# Shaping a nanobody against a thioredoxin

A phenylalanine sits in a surface loop of thioredoxin from Liquorilactobacillus, with several prolines, a methionine and a glutamate nearby. This largely nonpolar patch is the target site for a nanobody of 116 residues. All the structures and binding outcomes here come from computation, and none has been measured.

Target sequence: MSKVKEISDTNFQEEISQGVNLIDFNAVWCPPCQMMKPILAHLSENPEFATVGFKSLDVDHSPAIAQQLQIQGIPTFILTKDGKIVDRITGFIPEPALAQRIKQYL

Starting nanobody: EVQLVESGGGQVETGGSLRLSCQASGSIDSIQIEAWFRQRPGKEREFVATIIAGDGETTYGSSVKGRFTISRDNAKSTVYLQMNSLKPEDTAVYYCYAQVGPKKSWGQGTQVTVSS

Predicted structure:
Amino acid sequence: MSKVKEISDTNFQEEISQGVNLIDFNAVWCPPCQMMKPILAHLSENPEFATVGFKSLDVDHSPAIAQQLQIQGIPTFILTKDGKIVDRITGFIPEPALAQRIKQYL
Amino acid sequence: EVQLVESGGGQVETGGSLRLSCQASGSIDSIQIEAWFRQRPGKEREFVATIIAGDGETTYGSSVKGRFTISRDNAKSTVYLQMNSLKPEDTAVYYCYAQVGPKKSWGQGTQVTVSS
């Protein structure tokens, strides 16, 4: 079962405040963003990443955080650790590559 | 099932160029993503470049951006990696990768050696 949580401008700060989080900034009209959804779902179910918060943020519904973080292209993946941004990945990325980036901060 | 075969590896001097090829066979119509990874001596396998089937959108690893170009020839079911301005740190085994839904396929790898 997928453990990817939808978040928005209203709860972004609370959701990233603790632990390692991966946030997928996306939009429904974005085909590469939609192709990333099953990849994120699969990773979220992997026991290796049980402590990682997998989050999705729709930039059309939550433009304030996207603007604040200067998201200039989608998909963009932001990695946070205890409320601080530690990595940023712009563009589509295969599952093994995304997994390797997450592991760097565990 | 998708089978991937890399070719085009070899030895080249610093500053030189190589073009790697990855030919796919089997259930190739369902491939969604193709990519190149590499494993440098003593290191974990790392992402090099990817191309999405359909719109052809590409993403590159930071260490190769601007020097390497991924492309696809749909008629030949072949993905290429053009490697320019090669450096000794590009020495690695290069692996082709394809993804069909949750299923991942890897090639056997091709050695690239960049001499100083």
């Amino acid at each position: 079962m997928s453990k990817v949580k939808e978040i928005s401008d209203t709860n972004f700060q609370e959701e990233i405040s603790q632990g390692v989080n991966l946030i997928d900034f996306n939009a429904v009209w974005c085909p590469p963003c939609q192709m990333m959804k099953p990849i994120l779902a699969h990773l979220s179910e992997n026991p290796e990443f049980a402590t990682v918060g997998f989050k999705s943020l729709d930039v059309d519904h939550s433009p304030a955080i996207a603007q604040q973080l200067q998201i200039q292209g989608i998909p963009t993946f932001i990695l946070t650790k205890d409320g601080k941004i530690v990595d940023r990945i712009t563009g589509f990325i295969p599952e093994p590559a995304l997994a390797q980036r997450i592991k760097q901060y565990l | 099932e998708v089978q991937l075969v890399e070719s085009g590896g070899g030895q080249v001097e610093t500053g030189g160029s190589l073009r790697l090829s990855c030919q796919a066979s089997g259930s190739i119509d369902s491939i969604q993503i193709e990519a190149w990874f590499r494993q440098r001596p003593g290191k974990e396998r790392e992402f090099v470049a990817t191309i999405i089937a359909g719109d052809g959108e590409t993403t590159y690893g930071s260490s190769v951006k601007g020097r390497f170009t991924i492309s696809r020839d749909n008629a030949k079911s072949t993905v290429y990696l053009q490697m320019n301005s090669l450096k000794p740190e590009d020495t690695a085994v290069y692996y082709c990768y394809a993804q069909v839904g949750p299923k991942k396929s890897w090639g056997q790898g091709t050695q690239v050696t960049v001499s100083s």

Residues are numbered sequentially along each chain, without an antibody numbering scheme. Each candidate is made from the working design, the best one so far, and compared with it.

At the start, the binder's CDR1 meets the target's M35, F92 and P94, its CDR2 gathers around P32 and F92, and its CDR3 reaches P94, E95 and P96. The framework joins in too, with F37, F47 and W106 lying along the target's P94 to A97 stretch.

## D55G

Were the binder to carry D55G, how would it fare? Better than the starting design, by prediction. Its D55, in CDR2, only grazes the target's P32, and glycine makes no lasting contact, so the contacts don't explain the gain. Dropping a charge near a nonpolar surface may help, as may a more flexible loop. D55G enters the working design.

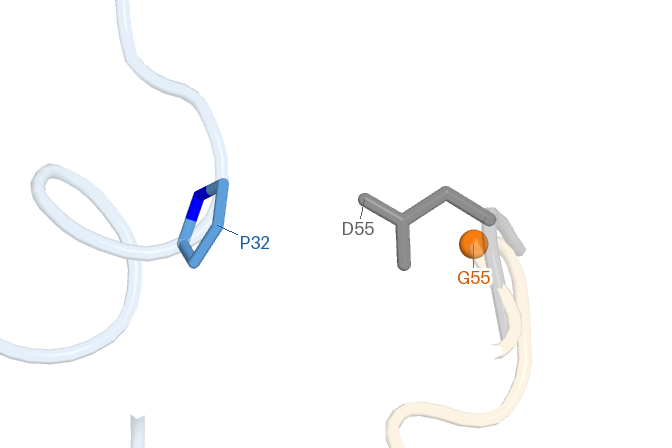
D55G beside the target's P32, with the old side chain in gray, the new one in orange and target residues in blue. Throughout, dashed lines are the polar contacts of just the one model drawn; some don't hold up in repeat predictions, and the text doesn't count them.

## E57S and K104E

Could E57S and K104E together give a tighter hold? No, the predicted hold is far looser. In the working design, E57 of CDR2 rests on the target's P32, while K104 of CDR3 lies against E95 and forms a salt bridge with it. The candidate cannot be placed reliably on the target. Turning that bridge into a pair of like charges is a plausible cause, though the two substitutions aren't separated here.

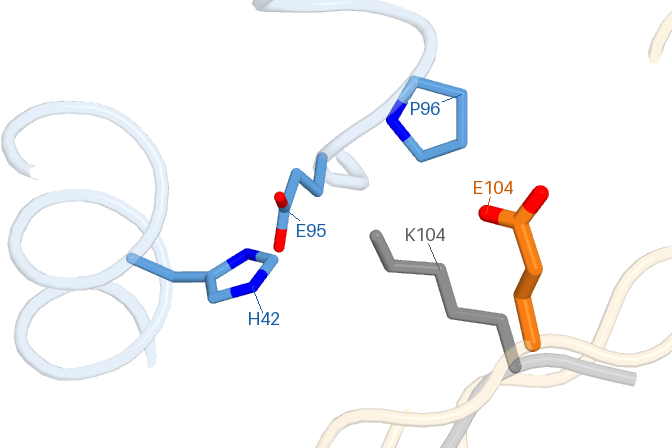
K104E with the target's H42, E95 and P96.

## E57D

Does E57D raise, lower or preserve predicted binding? It roughly preserves it. The binder's side chain keeps its charge but shortens by one carbon, trading contact with the target's P32 for contact with F92. Neither acid is a natural partner for these nonpolar rings, which may be why the exchange matters little. The working design keeps E57.

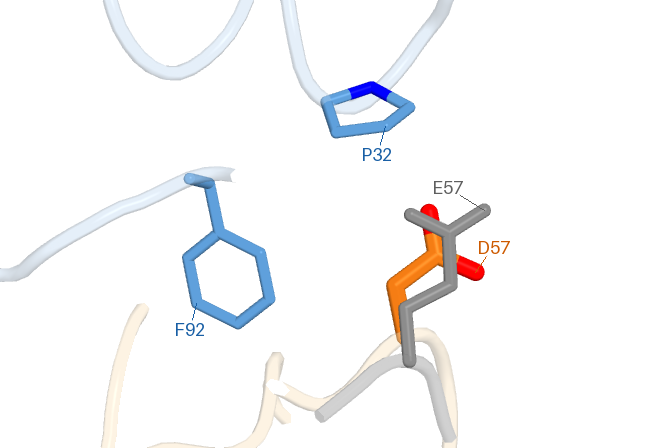
E57D with the target's P32 and F92.

## D29N and T58V

How would a binder with D29N and T58V compare? Likely on par with the working design. Position 29 in CDR1 and position 58 in CDR2 have no persistent contact with the target before or after. Removing a charge and a hydroxyl away from the interface seems to make little difference, and neither substitution is kept.

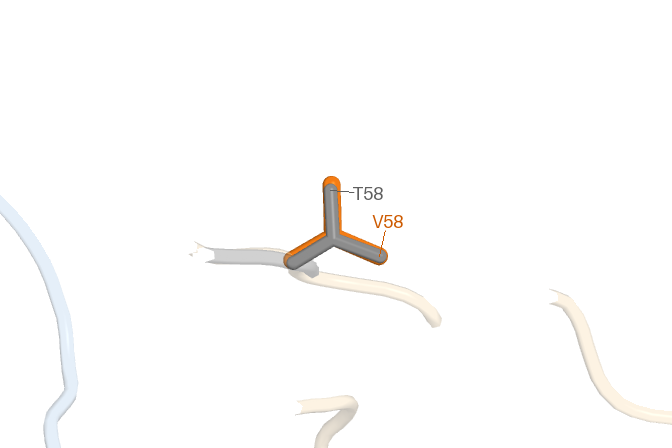
T58V, with no target residue close enough to draw.

## K104Y

Could K104Y tighten the grip? No, the grip is expected to be much weaker. Tyrosine has no positive charge to continue the binder's salt bridge with the target's E95, and the model finds no dependable binding position. Since the replacement is neutral, the result suggests that lysine contributes something of its own, probably its charge and flexible reach. K104 stays.

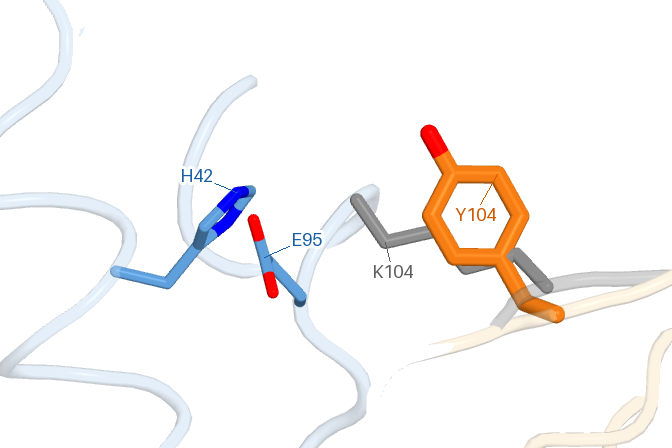
K104Y laid onto the working design's pose, with the target's H42 and E95.

## T50I

Consider T50I: which way does binding move? Sharply down, in the prediction. The binder's T50, in CDR2, nestles against the target's F92 and P94, and with isoleucine the complex no longer takes a clear shape. A greasier residue looks attractive beside those rings, but threonine's particular size or its hydroxyl may be what fits. T50 is retained.

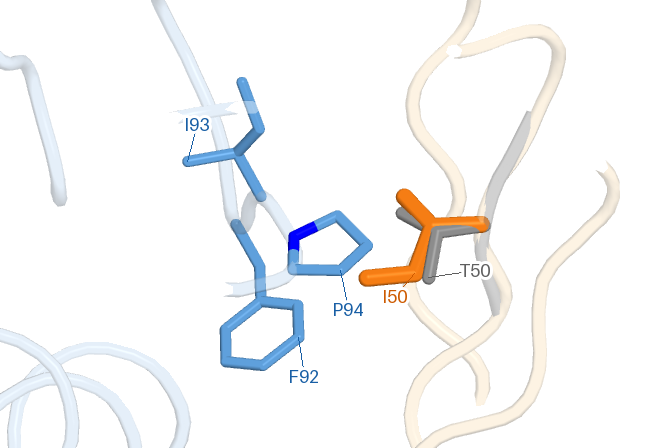
T50I laid onto the working design's pose, with the target's F92, I93 and P94.

## T59S and Y97L

Were the binder to take T59S and Y97L, how would it do? Likely far worse. In the working design, T59 of CDR2 hydrogen bonds to the backbone of the target's F92, and Y97 of CDR3 lies against P94 and P96. The candidate's placement is too uncertain to show new contacts. Leucine lacks the flat aromatic face that suits prolines, but either substitution could be responsible.

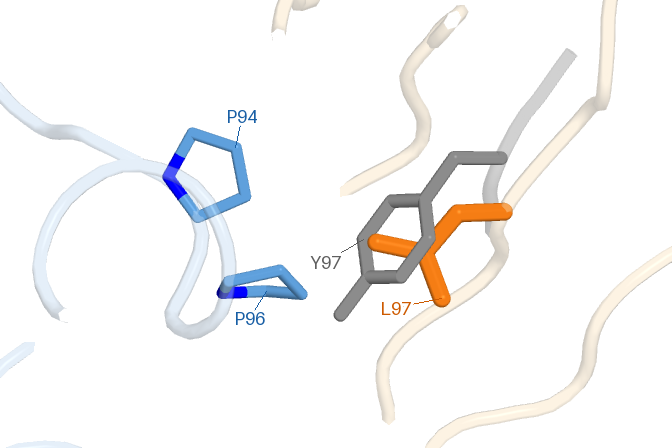
Y97L with the target's P94 and P96.

## I52L and Y97I

Might I52L with Y97I hold the target more tightly? No, the computed hold is far looser, with no trustworthy arrangement of the two proteins. The binder's I52, in CDR2, normally fits among the target's P32, M35 and F92, and leucine branches differently. Y97I also takes the ring away from P94 and P96. Both residues stay nonpolar, so shape may matter, although the loss can't be assigned to either.

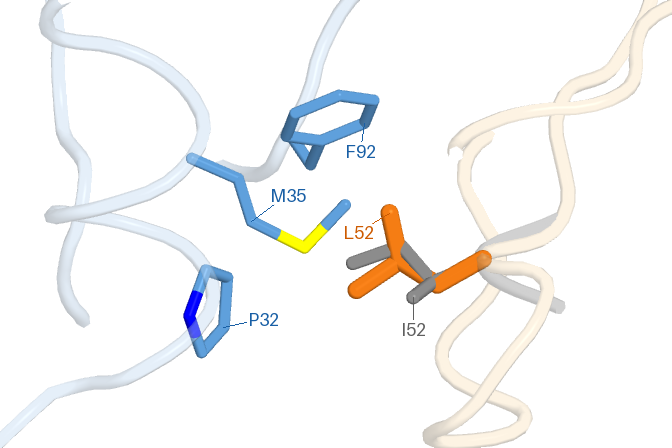
I52L laid onto the working design's pose, with the target's P32, M35 and F92.

## Q32I

Does Q32I strengthen, weaken or preserve the interaction? It weakens it, by prediction. The binder's Q32, in CDR1, lies against the target's M35, whereas isoleucine only brushes it. Methionine generally welcomes nonpolar neighbors, but the longer, more flexible glutamine seems better able to reach this one. Q32 remains.

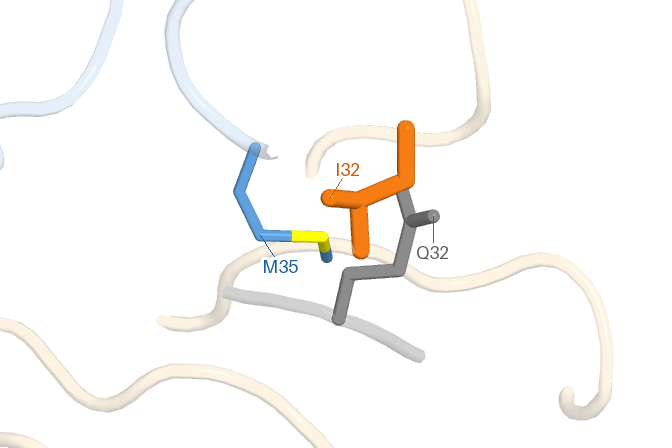
Q32I with the target's M35.

## E57K and T59S

How would the binder fare with E57K and T59S? Much worse than the working design, the model indicates. Lysine at 57 touches the target's F92 in place of P32. Serine at 59 loses the hydrogen bond to the F92 backbone and merely skims T90 and F92. Farther off, the binder's K104 stops resting against E95. The lost hydrogen bond may matter, but its effect is tangled with the charge reversal.

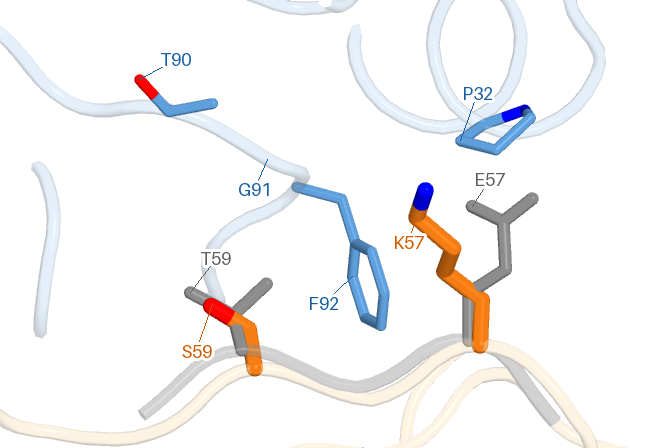
T59S and E57K with the target's P32, T90, G91 and F92.

## K104E

Could K104E by itself improve the hold? No, a far looser hold is predicted. The binder loses both its salt bridge and its close contact with the target's E95, and the new glutamate makes only a glancing contact with P96. This substitution alone could therefore account for the earlier result with E57S. Alongside K104Y, it points to a need for positive charge opposite E95.

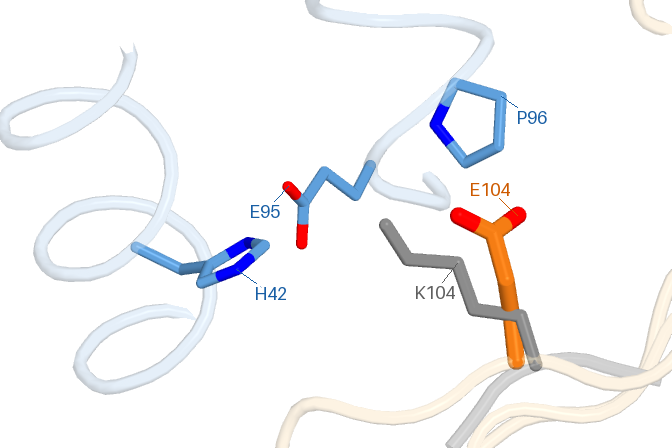
K104E with the target's H42, E95 and P96.

## I33T and T59S

Take I33T with T59S: is binding raised, lowered or preserved? It is lowered greatly, according to the model. Yet the binder's residue 33, in CDR1, still touches the target's F92, and serine at 59 keeps the hydrogen bond to that residue's backbone. The contacts leave the drop unexplained. Every candidate with T59S has been predicted to do far worse, but each carries a second substitution, so serine is only a suspect.

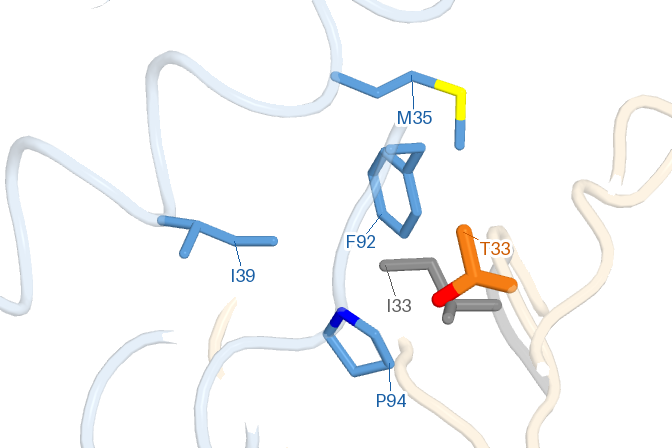
I33T with the target's M35, I39, F92 and P94.

## Y97Q

Were the binder to carry Y97Q, where would it stand? Likely far below the working design. A flexible polar chain replaces the ring lying against the target's P94 and P96, and no convincing complex emerges. This isolates position 97 and agrees with the paired leucine and isoleucine candidates. The two prolines appear to want a broad aromatic face, so Y97 stays.

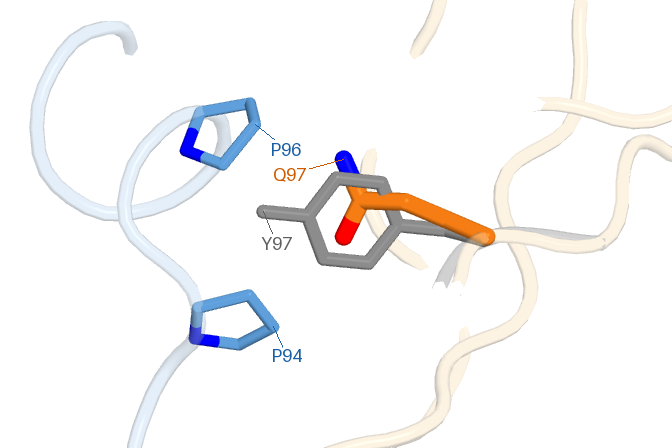
Y97Q laid onto the working design's pose, with the target's P94 and P96.

## I33G and I52V

Could I33G and I52V give a firmer grip? No, the modelled grip is much weaker, and the binder's position becomes uncertain. Both isoleucines touch the target's F92 in the working design, and I52 also reaches P32 and M35. Deleting one side chain and trimming the other probably leaves this nonpolar patch poorly covered, though their separate effects are unknown.

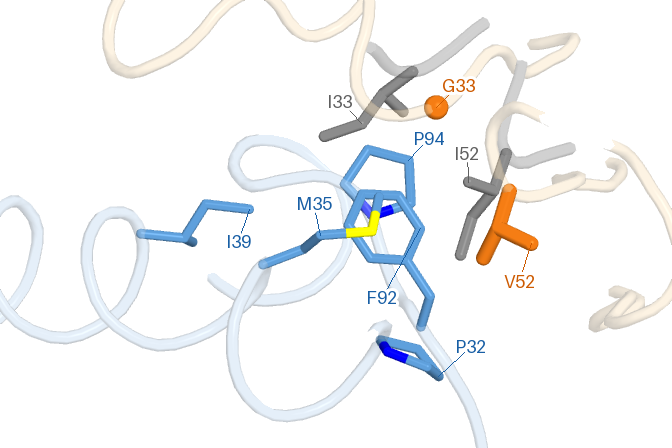
I52V and I33G with the target's P32, M35, I39, F92 and P94.

## T50Y

What does T50Y do to binding? It lowers it steeply, in the prediction. A large ring replaces the small threonine that meets the target's F92 and P94, and the binder has no well-defined seat on the target. With isoleucine faring similarly, the likely lesson is that this spot has little room for added bulk.

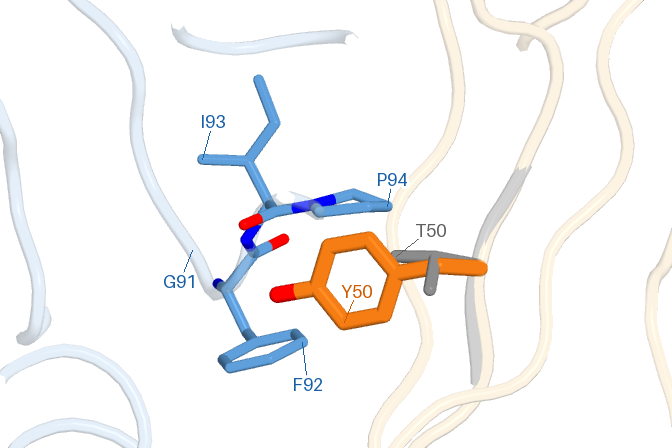
T50Y laid onto the working design's pose, with the target's G91, F92, I93 and P94.

## I52D

How would a binder with I52D fare? Likely worse than the working design. Aspartate still touches the target's F92 but loses P32 and M35. A short, charged side chain probably can't fill the space between them, and it would give up favorable contact with water in trying. I52 is kept.

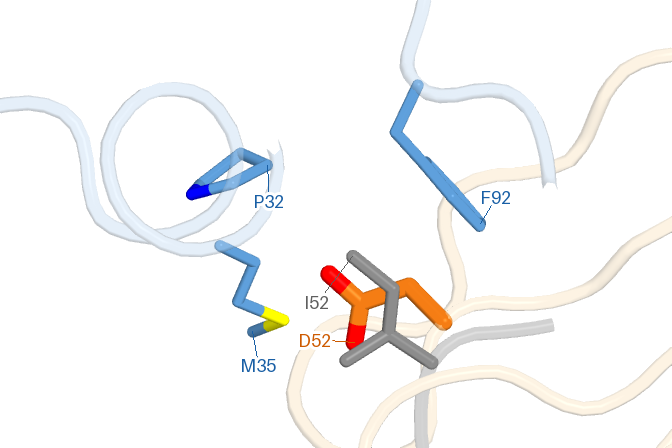
I52D with the target's P32, M35 and F92.

## E57Y and T59N

Could E57Y with T59N give a tighter hold? Yes, a tighter hold is predicted. Where the binder's glutamate met the target's P32, tyrosine spreads over P31, P32 and F92. Asparagine at 59 keeps a hydrogen bond to the F92 backbone and adds one to the T90 backbone. Elsewhere, the binder's F47 gains contact with I93, while its I33 lets go of F92.

An aromatic ring suits prolines and phenylalanine, and an amide can both donate and accept hydrogen bonds along an exposed backbone. Either or both may drive the gain, and the pair joins D55G in the working design.

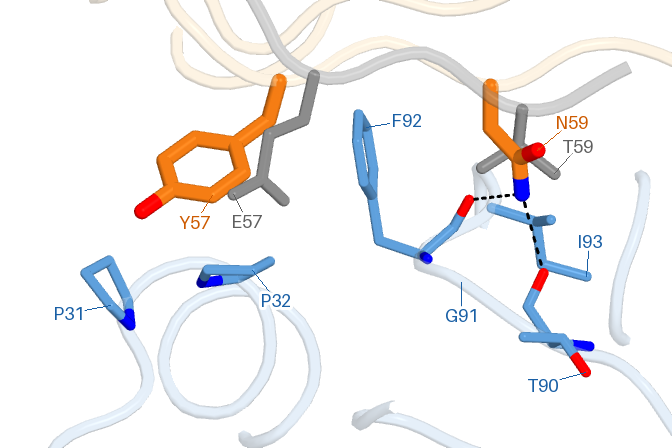
T59N and E57Y with the target's P31, P32, T90, G91, F92 and I93.

## A35L and T50S

Consider A35L with T50S: does binding rise, fall or hold steady? It falls a long way, by prediction, and the binder cannot be positioned with any certainty. Its A35, in CDR1, lightly touches the target's P94, and leucine may crowd that spot. Serine removes a methyl group from the residue that meets F92 and P94. Either could disturb the fit, and neither is adopted.

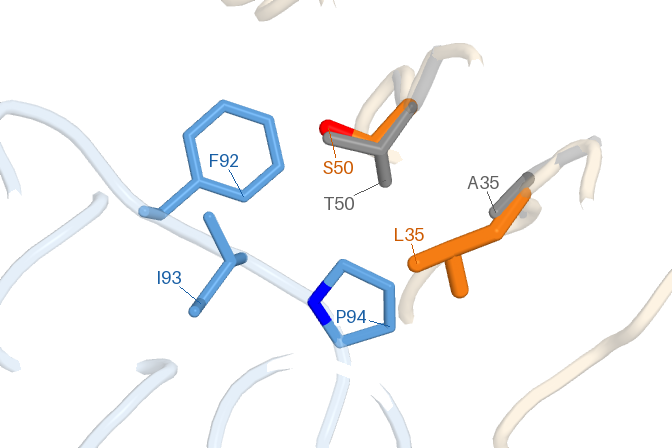
T50S and A35L laid onto the working design's pose, with the target's F92, I93 and P94.

## What this target wants

The best design overall carries D55G, E57Y and T59N. It is predicted to bind far better than the starting nanobody, and its interface is modelled with confidence.

Final nanobody: EVQLVESGGGQVETGGSLRLSCQASGSIDSIQIEAWFRQRPGKEREFVATIIAGGGYTNYGSSVKGRFTISRDNAKSTVYLQMNSLKPEDTAVYYCYAQVGPKKSWGQGTQVTVSS

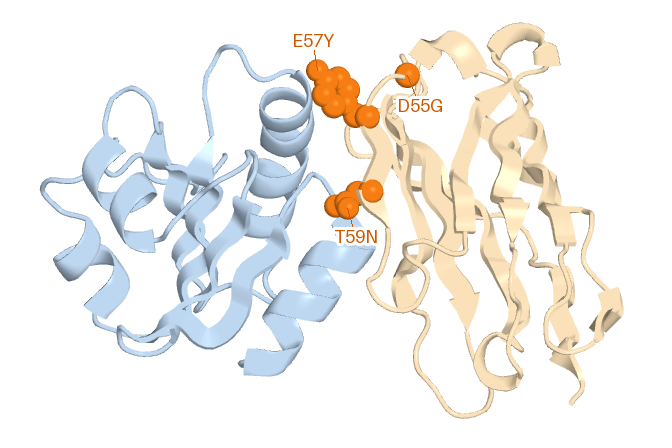
The whole final complex, with the target in pale blue, the binder in pale orange and the side chains that differ from the start as orange spheres.

The predictions favor closely fitted cover for the target's F92 and the prolines around it. On the binder, that means a small threonine at 50 against F92 and P94, an isoleucine at 52 among P32, M35 and F92, and an aromatic ring at 97 against P94 and P96. They also favor tyrosine at 57, over P31, P32 and F92, together with asparagine at 59 bonding to the T90 and F92 backbone, although those two are supported only as a pair.

Around this center, the favored binder residues are a lysine at 104 for the target's E95, a glutamine at 32 long enough to reach M35, and a glycine at 55. In the final model, the binder's F37, F47 and W106 cover the target's I93, P94, P96 and A97, its E44 and R45 hydrogen bond to Q100, and its Q99 touches I39, but none of these positions has been varied.

The predictions argue against bulk at binder position 50, an acid at 52, losing the ring at 97 and giving up the positive charge at 104. Serine at 59 and smaller residues at 33 deserve caution, though they appear only in combinations. Even on this nonpolar site, making a side chain greasier is not enough: the predictions favor one whose length and shape suit the spot.